Side-chain recognition between a minibinder and a VRR-NUC domain-containing protein

A tryptophan, the only one in the target sequence, lay in a loop within the binding site of this VRR-NUC domain-containing protein. The site also took in a helix bearing aromatic side chains and several strands rich in hydrophobic residues. Its partner was a helical minibinder of 93 residues.

Target sequence: MSEHSIQDDVRVALSKYGYKVFRTAAGKIKMLAGGYFDPGMPNGWPDLTGFNPVDHTIFFIEMKSPIGKPRDDQITFHKFLKKYGVCHGIARSPEDAIKIVQGQLCGYGFEKYDREEK

Starting binder sequence: SDDDEDEERRRLKEEILERLEAAYKQIQELYERIAAVENEEAARLLFDITKFFLQIADGVGDSIEFYKRVLRKIRVLERKLRKLERLVRKLEQ

Structure prediction before any mutation:
């Protein structure tokens, strides 16, 4: 299953739970009756950003295929998010994404990159 | 008239998109700067601002009244960004 196909499934699954989810890496943010915002240059920002409209918590989801690895800039952004306890992780399935968001997990799927923090 | 209303909608939409694009660029720059100053208050404000930006982007509509509501929210966003900018500048000194 491709990374793009997994992303579509994840967005549907999260939306069913009432979360608001946006494609934010290298893509356009859909705005206002079909207008789009281009977020500009890539900076390691995860593929999806969203929030829970009930408790207003923000979350970030990096999408990967079963064998995909995060880029260095994605690992850097992960370390920033982890430092401040922000919900985020790598999702390789809709189930991963639900686990990350509902569990408020921090750094899910990034664990082997953390020991390089100095 | 209908022509005047159409022009007003176009003008408001263009202003909204320009100001949101500028805000997003500033948010991205602040992420890099705040990573360098290692301050929890600045980081929390930045995450709040990011959430608020996305809430504005989630809105759906094309009426003049809707665009005016969005512009009011953009003004709030810009105030939040100015507050965060002042804090970060102080931390960078």
């Amino acid at each position: 299953m491709s990374e793009h196909s997994i992303q579509d499934d994840v967005r549907v699954a999260l939306s069913k739970y009432g979360y608001k989810v946006f494609r934010t890496a290298a893509g356009k943010i859909k705005m206002l009756a079909g207008g789009y915002f281009d977020p500009g240059m890539p900076n390691g920002w995860p593929d999806l950003t969203g929030f829970n409209p009930v408790d207003h918590t923000i979350f970030f989801i990096e999408m990967k295929s079963p064998i995909g690895k995060p880029r260095d800039d994605q690992i850097t952004f992960h370390k920033f998010l982890k430092k401040y306890g922000v919900c985020h992780g790598i999702a390789r399935s809709p189930e991963d994404a639900i686990k990350i968001v509902q569990g408020q997990l921090c750094g899910y799927g990034f664990e082997k990159y953390d020991r390089e923090e100095k | 008239s209908d022509d005047d209303e159409d022009e007003e909608r176009r003008r408001l939409k263009e202003e909204i998109l320009e100001r949101l694009e500028a805000a997003y660029k500033q948010i991205q720059e602040l992420y890099e700067r705040i990573a360098a100053v290692e301050n929890e208050e600045a980081a929390r404000l930045l995450f709040d601002i990011t959430k608020f930006f996305l809430q504005i982007a989630d809105g759906v509509g094309d009426s003049i009244e809707f665009y005016k509501r969005v512009l009011r929210k953009i003004r709030v966003l810009e105030r939040k960004l100015r507050k965060l900018e002042r804090l970060v500048r102080k931390l960078e000194q």

All structures and outcomes here came from computed models of the complex, and none was measured. Each round was made from, and compared with, the best design so far, called the parent. Edits always refer to the binder.

Round 1. The edit p.Arg44Lys replaced a helix 2 arginine that hydrogen-bonded to the backbone of target Tyr84. Predicted affinity was essentially unchanged, and the parent was kept. The lysine made no lasting contact with the target, which suggested that the hydrogen bond contributed little.

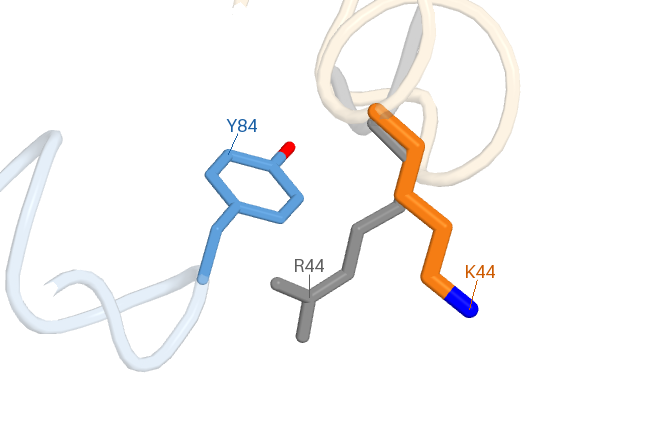
The p.Arg44Lys edit beside target Tyr84, with the old side chain in gray, the new one in orange and the target in blue. Only one of the repeated predictions is pictured each time, with dashes for its possible hydrogen bonds; some don't hold up in repeat predictions, and the text doesn't count them.

Round 2. In p.Ile16Leu/p.Tyr31Gln, both edits fell in helix 1, where Ile16 had rested on target Leu32 and Tyr31 on target Trp45, Phe77 and Phe80. The modelled interface deteriorated sharply, and the pair was dropped. The variant could not be placed reliably on the target. Putting a polar amide in place of a ring among aromatic partners was a plausible cause, although the two edits were not separated.

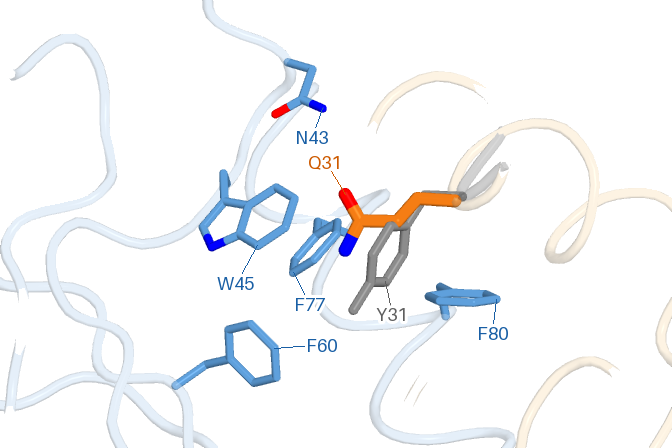
The p.Tyr31Gln edit, with the variant laid onto the parent's pose, among target Asn43, Trp45, Phe60, Phe77 and Phe80.

Round 3. The pair p.Gln28Ile/p.Ala43Asp altered a helix 1 glutamine hydrogen-bonded to the backbone of target Pro39 and a helix 2 alanine lying against target Tyr84. It was expected to reduce affinity and was not kept. The binding mode became uncertain. Either the loss of the amide or a new charge against an aromatic ring could have been responsible.

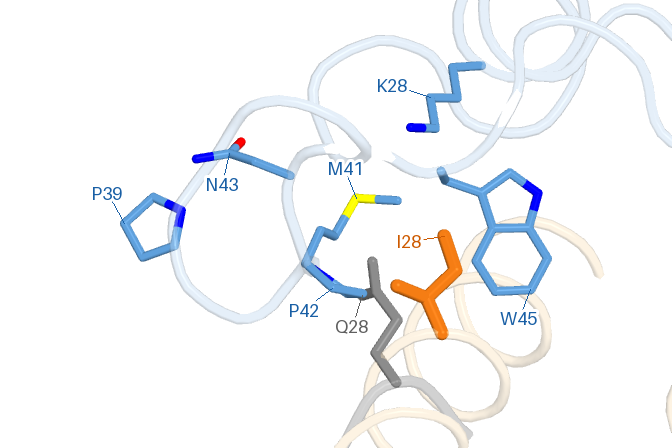
The p.Gln28Ile edit with target Lys28, Pro39, Met41, Pro42, Asn43 and Trp45.

Round 4. Two glutamates became hydrophobic in p.Glu21Leu/p.Glu40Met. Glu21 in helix 1 had leaned on target Phe37, while Glu40 in helix 2 only grazed target Tyr84. The modelled interface deteriorated, so the parent stood. No dependable arrangement of the complex emerged, leaving no contacts to explain the result.

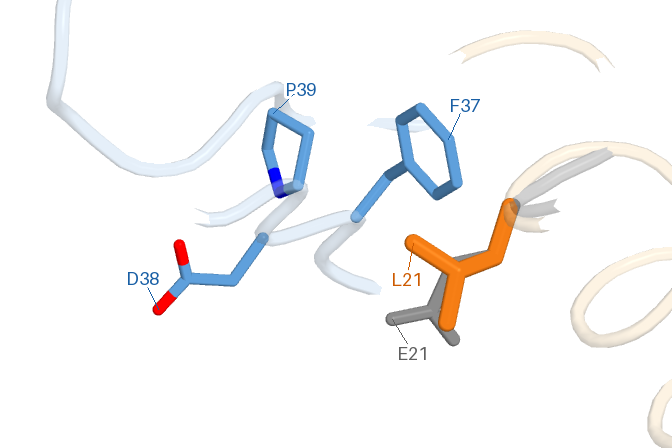
The p.Glu21Leu edit near target Phe37, Asp38 and Pro39.

Round 5. With p.Ala43Phe/p.Phe66Leu, the alanine against target Tyr84 grew and a helix 3 phenylalanine against target Leu32 shrank. Reduced affinity was predicted, and neither edit was retained. The variant's position on the target was unresolved. Crowding at binder position 43 and weaker packing at position 66 were both possible reasons.

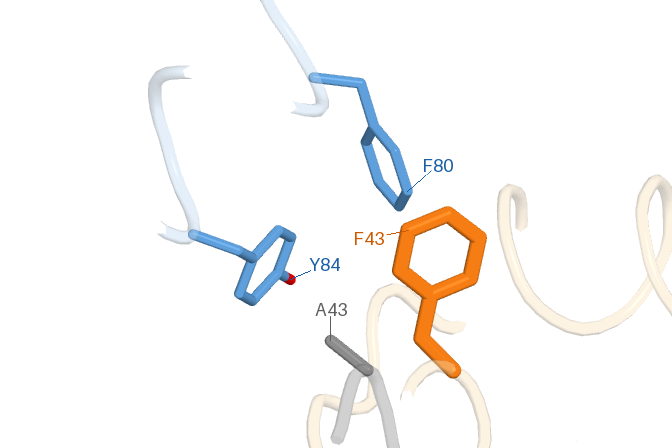
The p.Ala43Phe edit beside target Phe80 and Tyr84.

Round 6. The edits p.Ala57Leu/p.Gly59Leu lay at the end of helix 2 and in the following loop. Ala57 had only brushed target Phe22 and the stretch from Ile29 to Leu32, and Gly59 scarcely reached target Leu32. The modelled interface improved greatly, and this variant became the parent. Leu57 nestled against target Phe22, Met31 and Phe37, and the backbones of Leu57 and Leu59 hydrogen-bonded to those of target Leu32 and Ala33, respectively. Binder Lys13, Ile16 and Leu17 also gained contact with target Gly34, Met31 and Tyr36, in that order. Filling a hydrophobic gap and pairing the main chains probably reinforced each other, though neither edit could be credited alone.

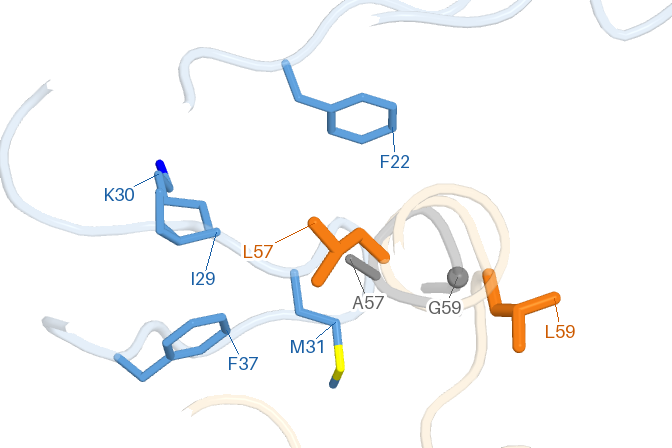
The p.Ala57Leu/p.Gly59Leu edits with target Phe22, Ile29, Lys30, Met31 and Phe37.

Round 7. Before p.Gln28Leu/p.Arg44Lys, the new parent's Gln28 lay against target Pro42 and Trp45, and its Arg44 both touched and hydrogen-bonded to target Tyr84. The pair was expected to reduce affinity and was set aside. Leu28 met target Asn43 and Trp45, while Lys44 found no steady partner. Since the lysine had been neutral in round 1, suspicion fell on the loss of the polar glutamine, although that comparison involved a different parent.

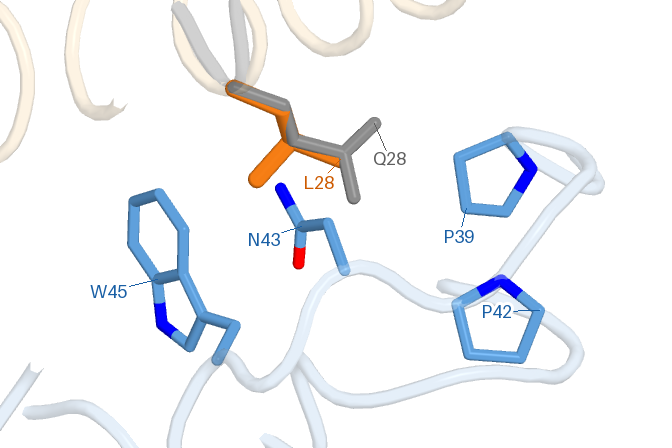
The p.Gln28Leu edit among target Pro39, Pro42, Asn43 and Trp45.

Round 8. The edit p.Ile34Val trimmed a helix 1 side chain that sat on target Phe80. The modelled interface held level, and the parent remained. Valine still reached the same ring, so the extra carbon of isoleucine appeared dispensable.

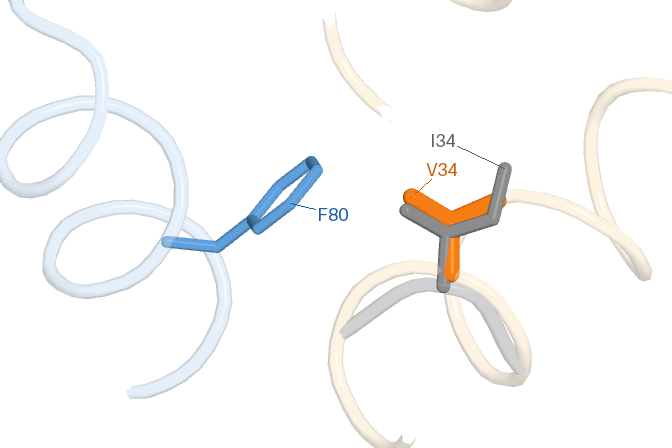
The p.Ile34Val edit beside target Phe80.

Round 9. In p.Tyr31Phe, the hydroxyl was removed from the ring that met target Trp45, Phe77 and Phe80. No appreciable change in affinity was predicted, and tyrosine stayed. Phenylalanine kept the same partners, implying that the ring mattered more than its hydroxyl. Elsewhere, binder Phe47 gained target Phe60, while binder Gln28 and Asp58 lost some packing.

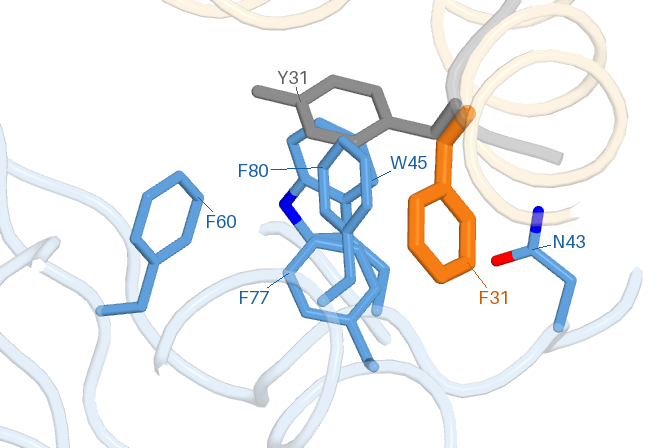
The p.Tyr31Phe edit among target Asn43, Trp45, Phe60, Phe77 and Phe80.

Round 10. The edit p.Glu40Phe replaced a glutamate that, in this parent, rested against target Tyr84. The modelled interface neither improved nor deteriorated, and the edit was not adopted. The new ring lay on the same tyrosine and binder Phe47 reached target Phe60, but binder Arg44 let go of target Tyr84 and binder Gln28 of target Pro42. Gains and losses may have cancelled.

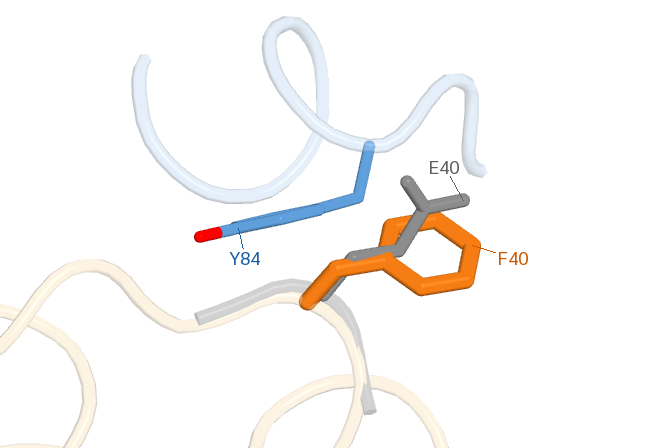
The p.Glu40Phe edit next to target Tyr84.

Round 11. The pair p.Lys13Gln/p.Glu21Thr removed two charges from helix 1, where Lys13 had contacted target Gly34 and Glu21 target Phe37. Predicted affinity fell, and the parent was retained. Gln13 only skimmed target Met31, Ala33 and Gly34, whereas Thr21 still met target Phe37. Among other losses was the backbone hydrogen bond between binder Leu57 and target Leu32. Either edit might have loosened the hold on this segment.

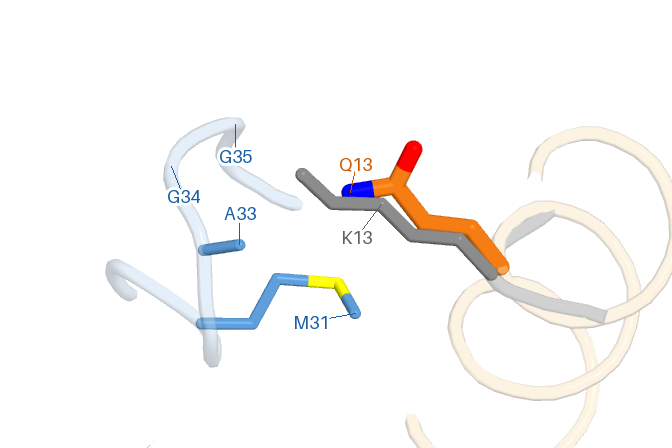
The p.Lys13Gln edit with target Met31, Ala33, Gly34 and Gly35.

Round 12. Also in helix 1, p.Leu20Ser/p.Ala35Trp changed a leucine touching target Phe37 and an alanine touching target Phe80. The modelled interface deteriorated, and both edits were discarded. Ser20 contacted target Met31 and Phe37, and Trp35 spread over target Thr76, Phe77 and Phe80. The wider reach may have been outweighed by a hydroxyl in hydrophobic surroundings or by the strain of accommodating an indole.

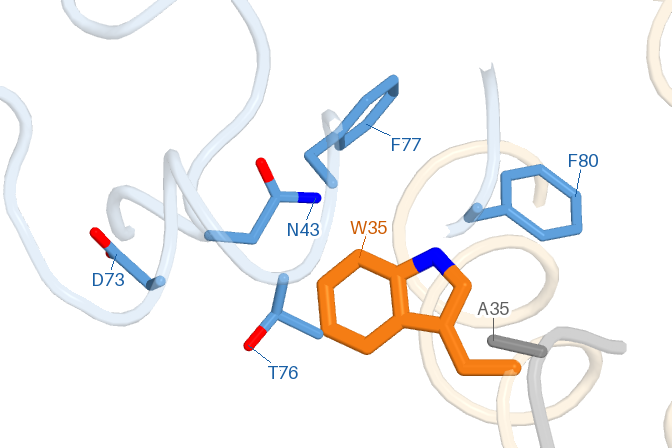
The p.Ala35Trp edit among target Asn43, Asp73, Thr76, Phe77 and Phe80.

Round 13. The edit p.Asp58Pro replaced a helix 2 aspartate that formed a salt bridge with target Lys20 and lay against target Phe22 and Phe51. A large reduction in affinity was expected, and aspartate stayed. No trustworthy bound orientation was found. Proline lacks both the charge and a backbone NH, and it may also have distorted the main chain between binder Leu57 and Leu59.

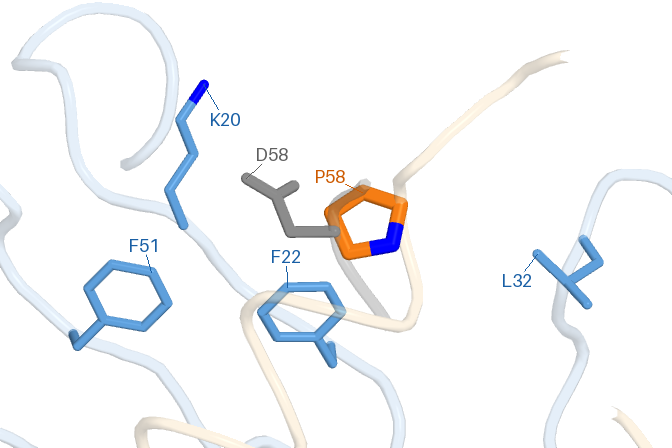
The p.Asp58Pro edit with target Lys20, Phe22, Leu32 and Phe51.

Round 14. With p.Glu21Met, the glutamate on target Phe37 was changed on its own. The modelled interface deteriorated, leaving the parent in place. Methionine kept that contact and added target Asp38, so the contacts did not explain the outcome. The result did raise the possibility that losing this glutamate had contributed in rounds 4 and 11.

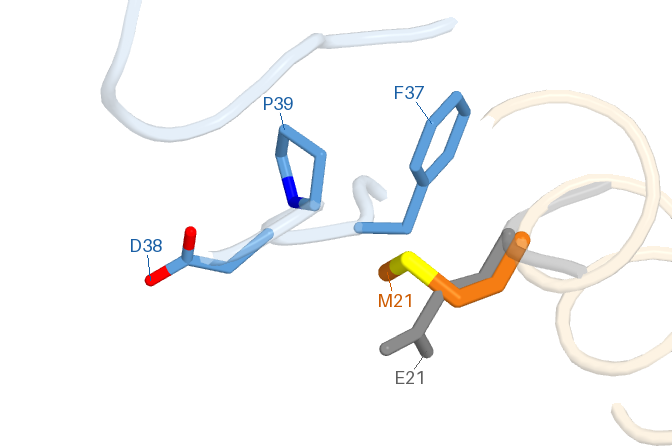
The p.Glu21Met edit near target Phe37, Asp38 and Pro39.

Round 15. The pair p.Phe47Met/p.Asp58Glu altered helix 2. Phe47 had been seated among target Phe80, Leu81, Tyr84 and Val86, and Asp58 against target Lys20, Phe22 and Phe51. These edits were expected to reduce affinity severely and were rejected. Met47 touched target Phe60, Phe80 and Val86 but missed Leu81 and Tyr84. Glu58 preserved the salt bridge yet left the aromatic rings, and helix 1 lost contacts too. Conserving hydrophobicity and charge was apparently insufficient when shape changed, though each edit's share was unknown.

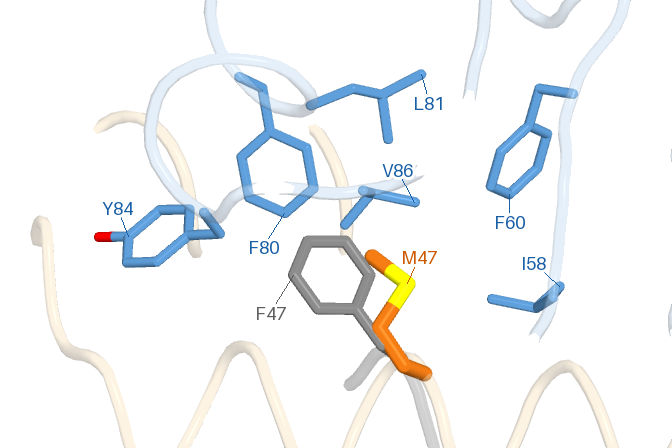
The p.Phe47Met edit among target Ile58, Phe60, Phe80, Leu81, Tyr84 and Val86.

Round 16. The edit p.Leu46Phe enlarged a helix 2 residue in only glancing contact with target Phe80. The modelled interface improved, and the edit was carried forward. Phe46 engaged target Trp45 and Phe80, while binder Glu38 gained packing against target Lys83 and binder Phe47 against target Phe60. Binder Tyr31 parted from target Trp45, and binder Arg44 from target Tyr84. A ring spanning the target's loop and helix probably more than repaid those losses.

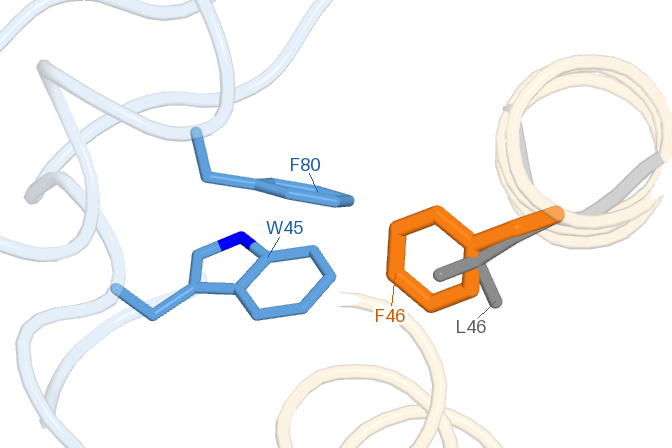
The p.Leu46Phe edit with target Trp45 and Phe80.

Round 17. In p.Tyr24Trp, the residue replaced was a helix 1 tyrosine that hydrogen-bonded to the backbone of target Thr24 and lay against target Ile29, Phe37 and Pro39. The edit was expected to enhance affinity and was kept. Trp24 retained that packing, extended it to target Thr24 and Trp45, and hydrogen-bonded instead to the backbone of target Pro39. Binder Gln28 gained a hydrogen bond to target Asn43 while leaving Pro42. The indole likely suited this hollow by offering a broader surface while still supplying a hydrogen-bond donor.

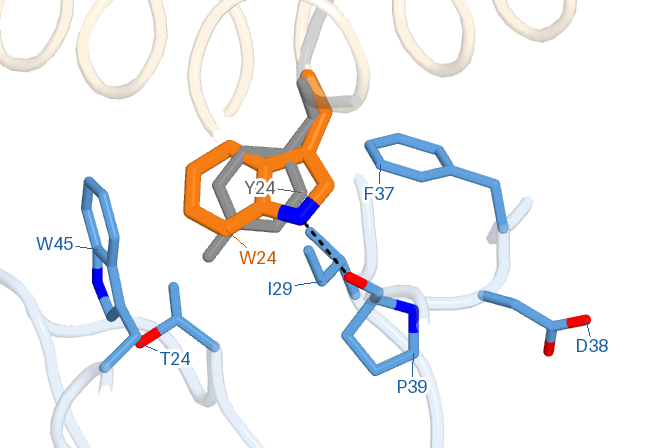
The p.Tyr24Trp edit among target Thr24, Ile29, Phe37, Asp38, Pro39 and Trp45.

The best design overall carried p.Tyr24Trp/p.Leu46Phe/p.Ala57Leu/p.Gly59Leu. Its interface was modelled with confidence, and together the edits were expected to enhance affinity greatly over the start.

Final binder sequence: SDDDEDEERRRLKEEILERLEAAWKQIQELYERIAAVENEEAARLFFDITKFFLQILDLVGDSIEFYKRVLRKIRVLERKLRKLERLVRKLEQ

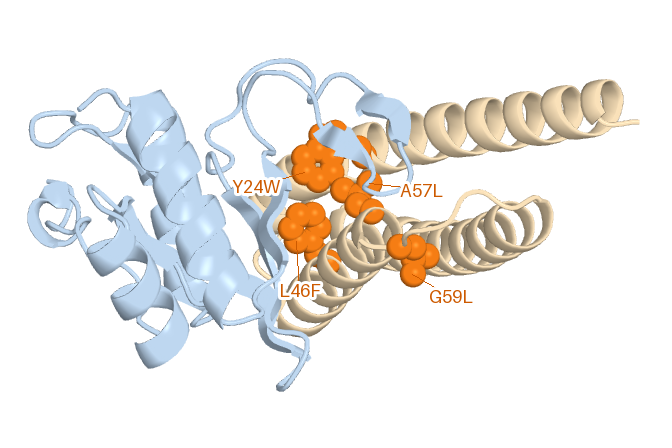
The whole final complex, with the target in pale blue, the binder in pale orange and the side chains that differ from the start as orange spheres.

Against this target, the predictions favored large hydrophobic side chains in three neighboring regions. Around target Phe37, Pro39 and Trp45, they favored tryptophan at binder position 24, with a polar glutamine nearby at 28. From target Trp45 across to Phe80 and Tyr84, they favored phenylalanine at binder positions 46 and 47 and either tyrosine or phenylalanine at 31. Near target Phe22 and Met31 to Ala33, they favored leucines at binder positions 57 and 59, tested only together, with their backbones paired to the target's and binder Asp58 between them facing target Lys20. Binder Thr50, Lys51 and Leu54 also lay on the target's strands but were never varied.

Binder positions 34, 40 and 44 each tolerated the single edit tried. The predictions disfavored proline at 58 and methionine in place of glutamate at 21. On the weaker evidence of paired edits, they also counted against glutamine at 31, serine at 20, aliphatic residues at 28, bulk at 35, bulk or charge at 43, methionine at 47 and glutamate at 58. Added size was favored chiefly where a side chain had fallen short of hydrophobic partners within its reach.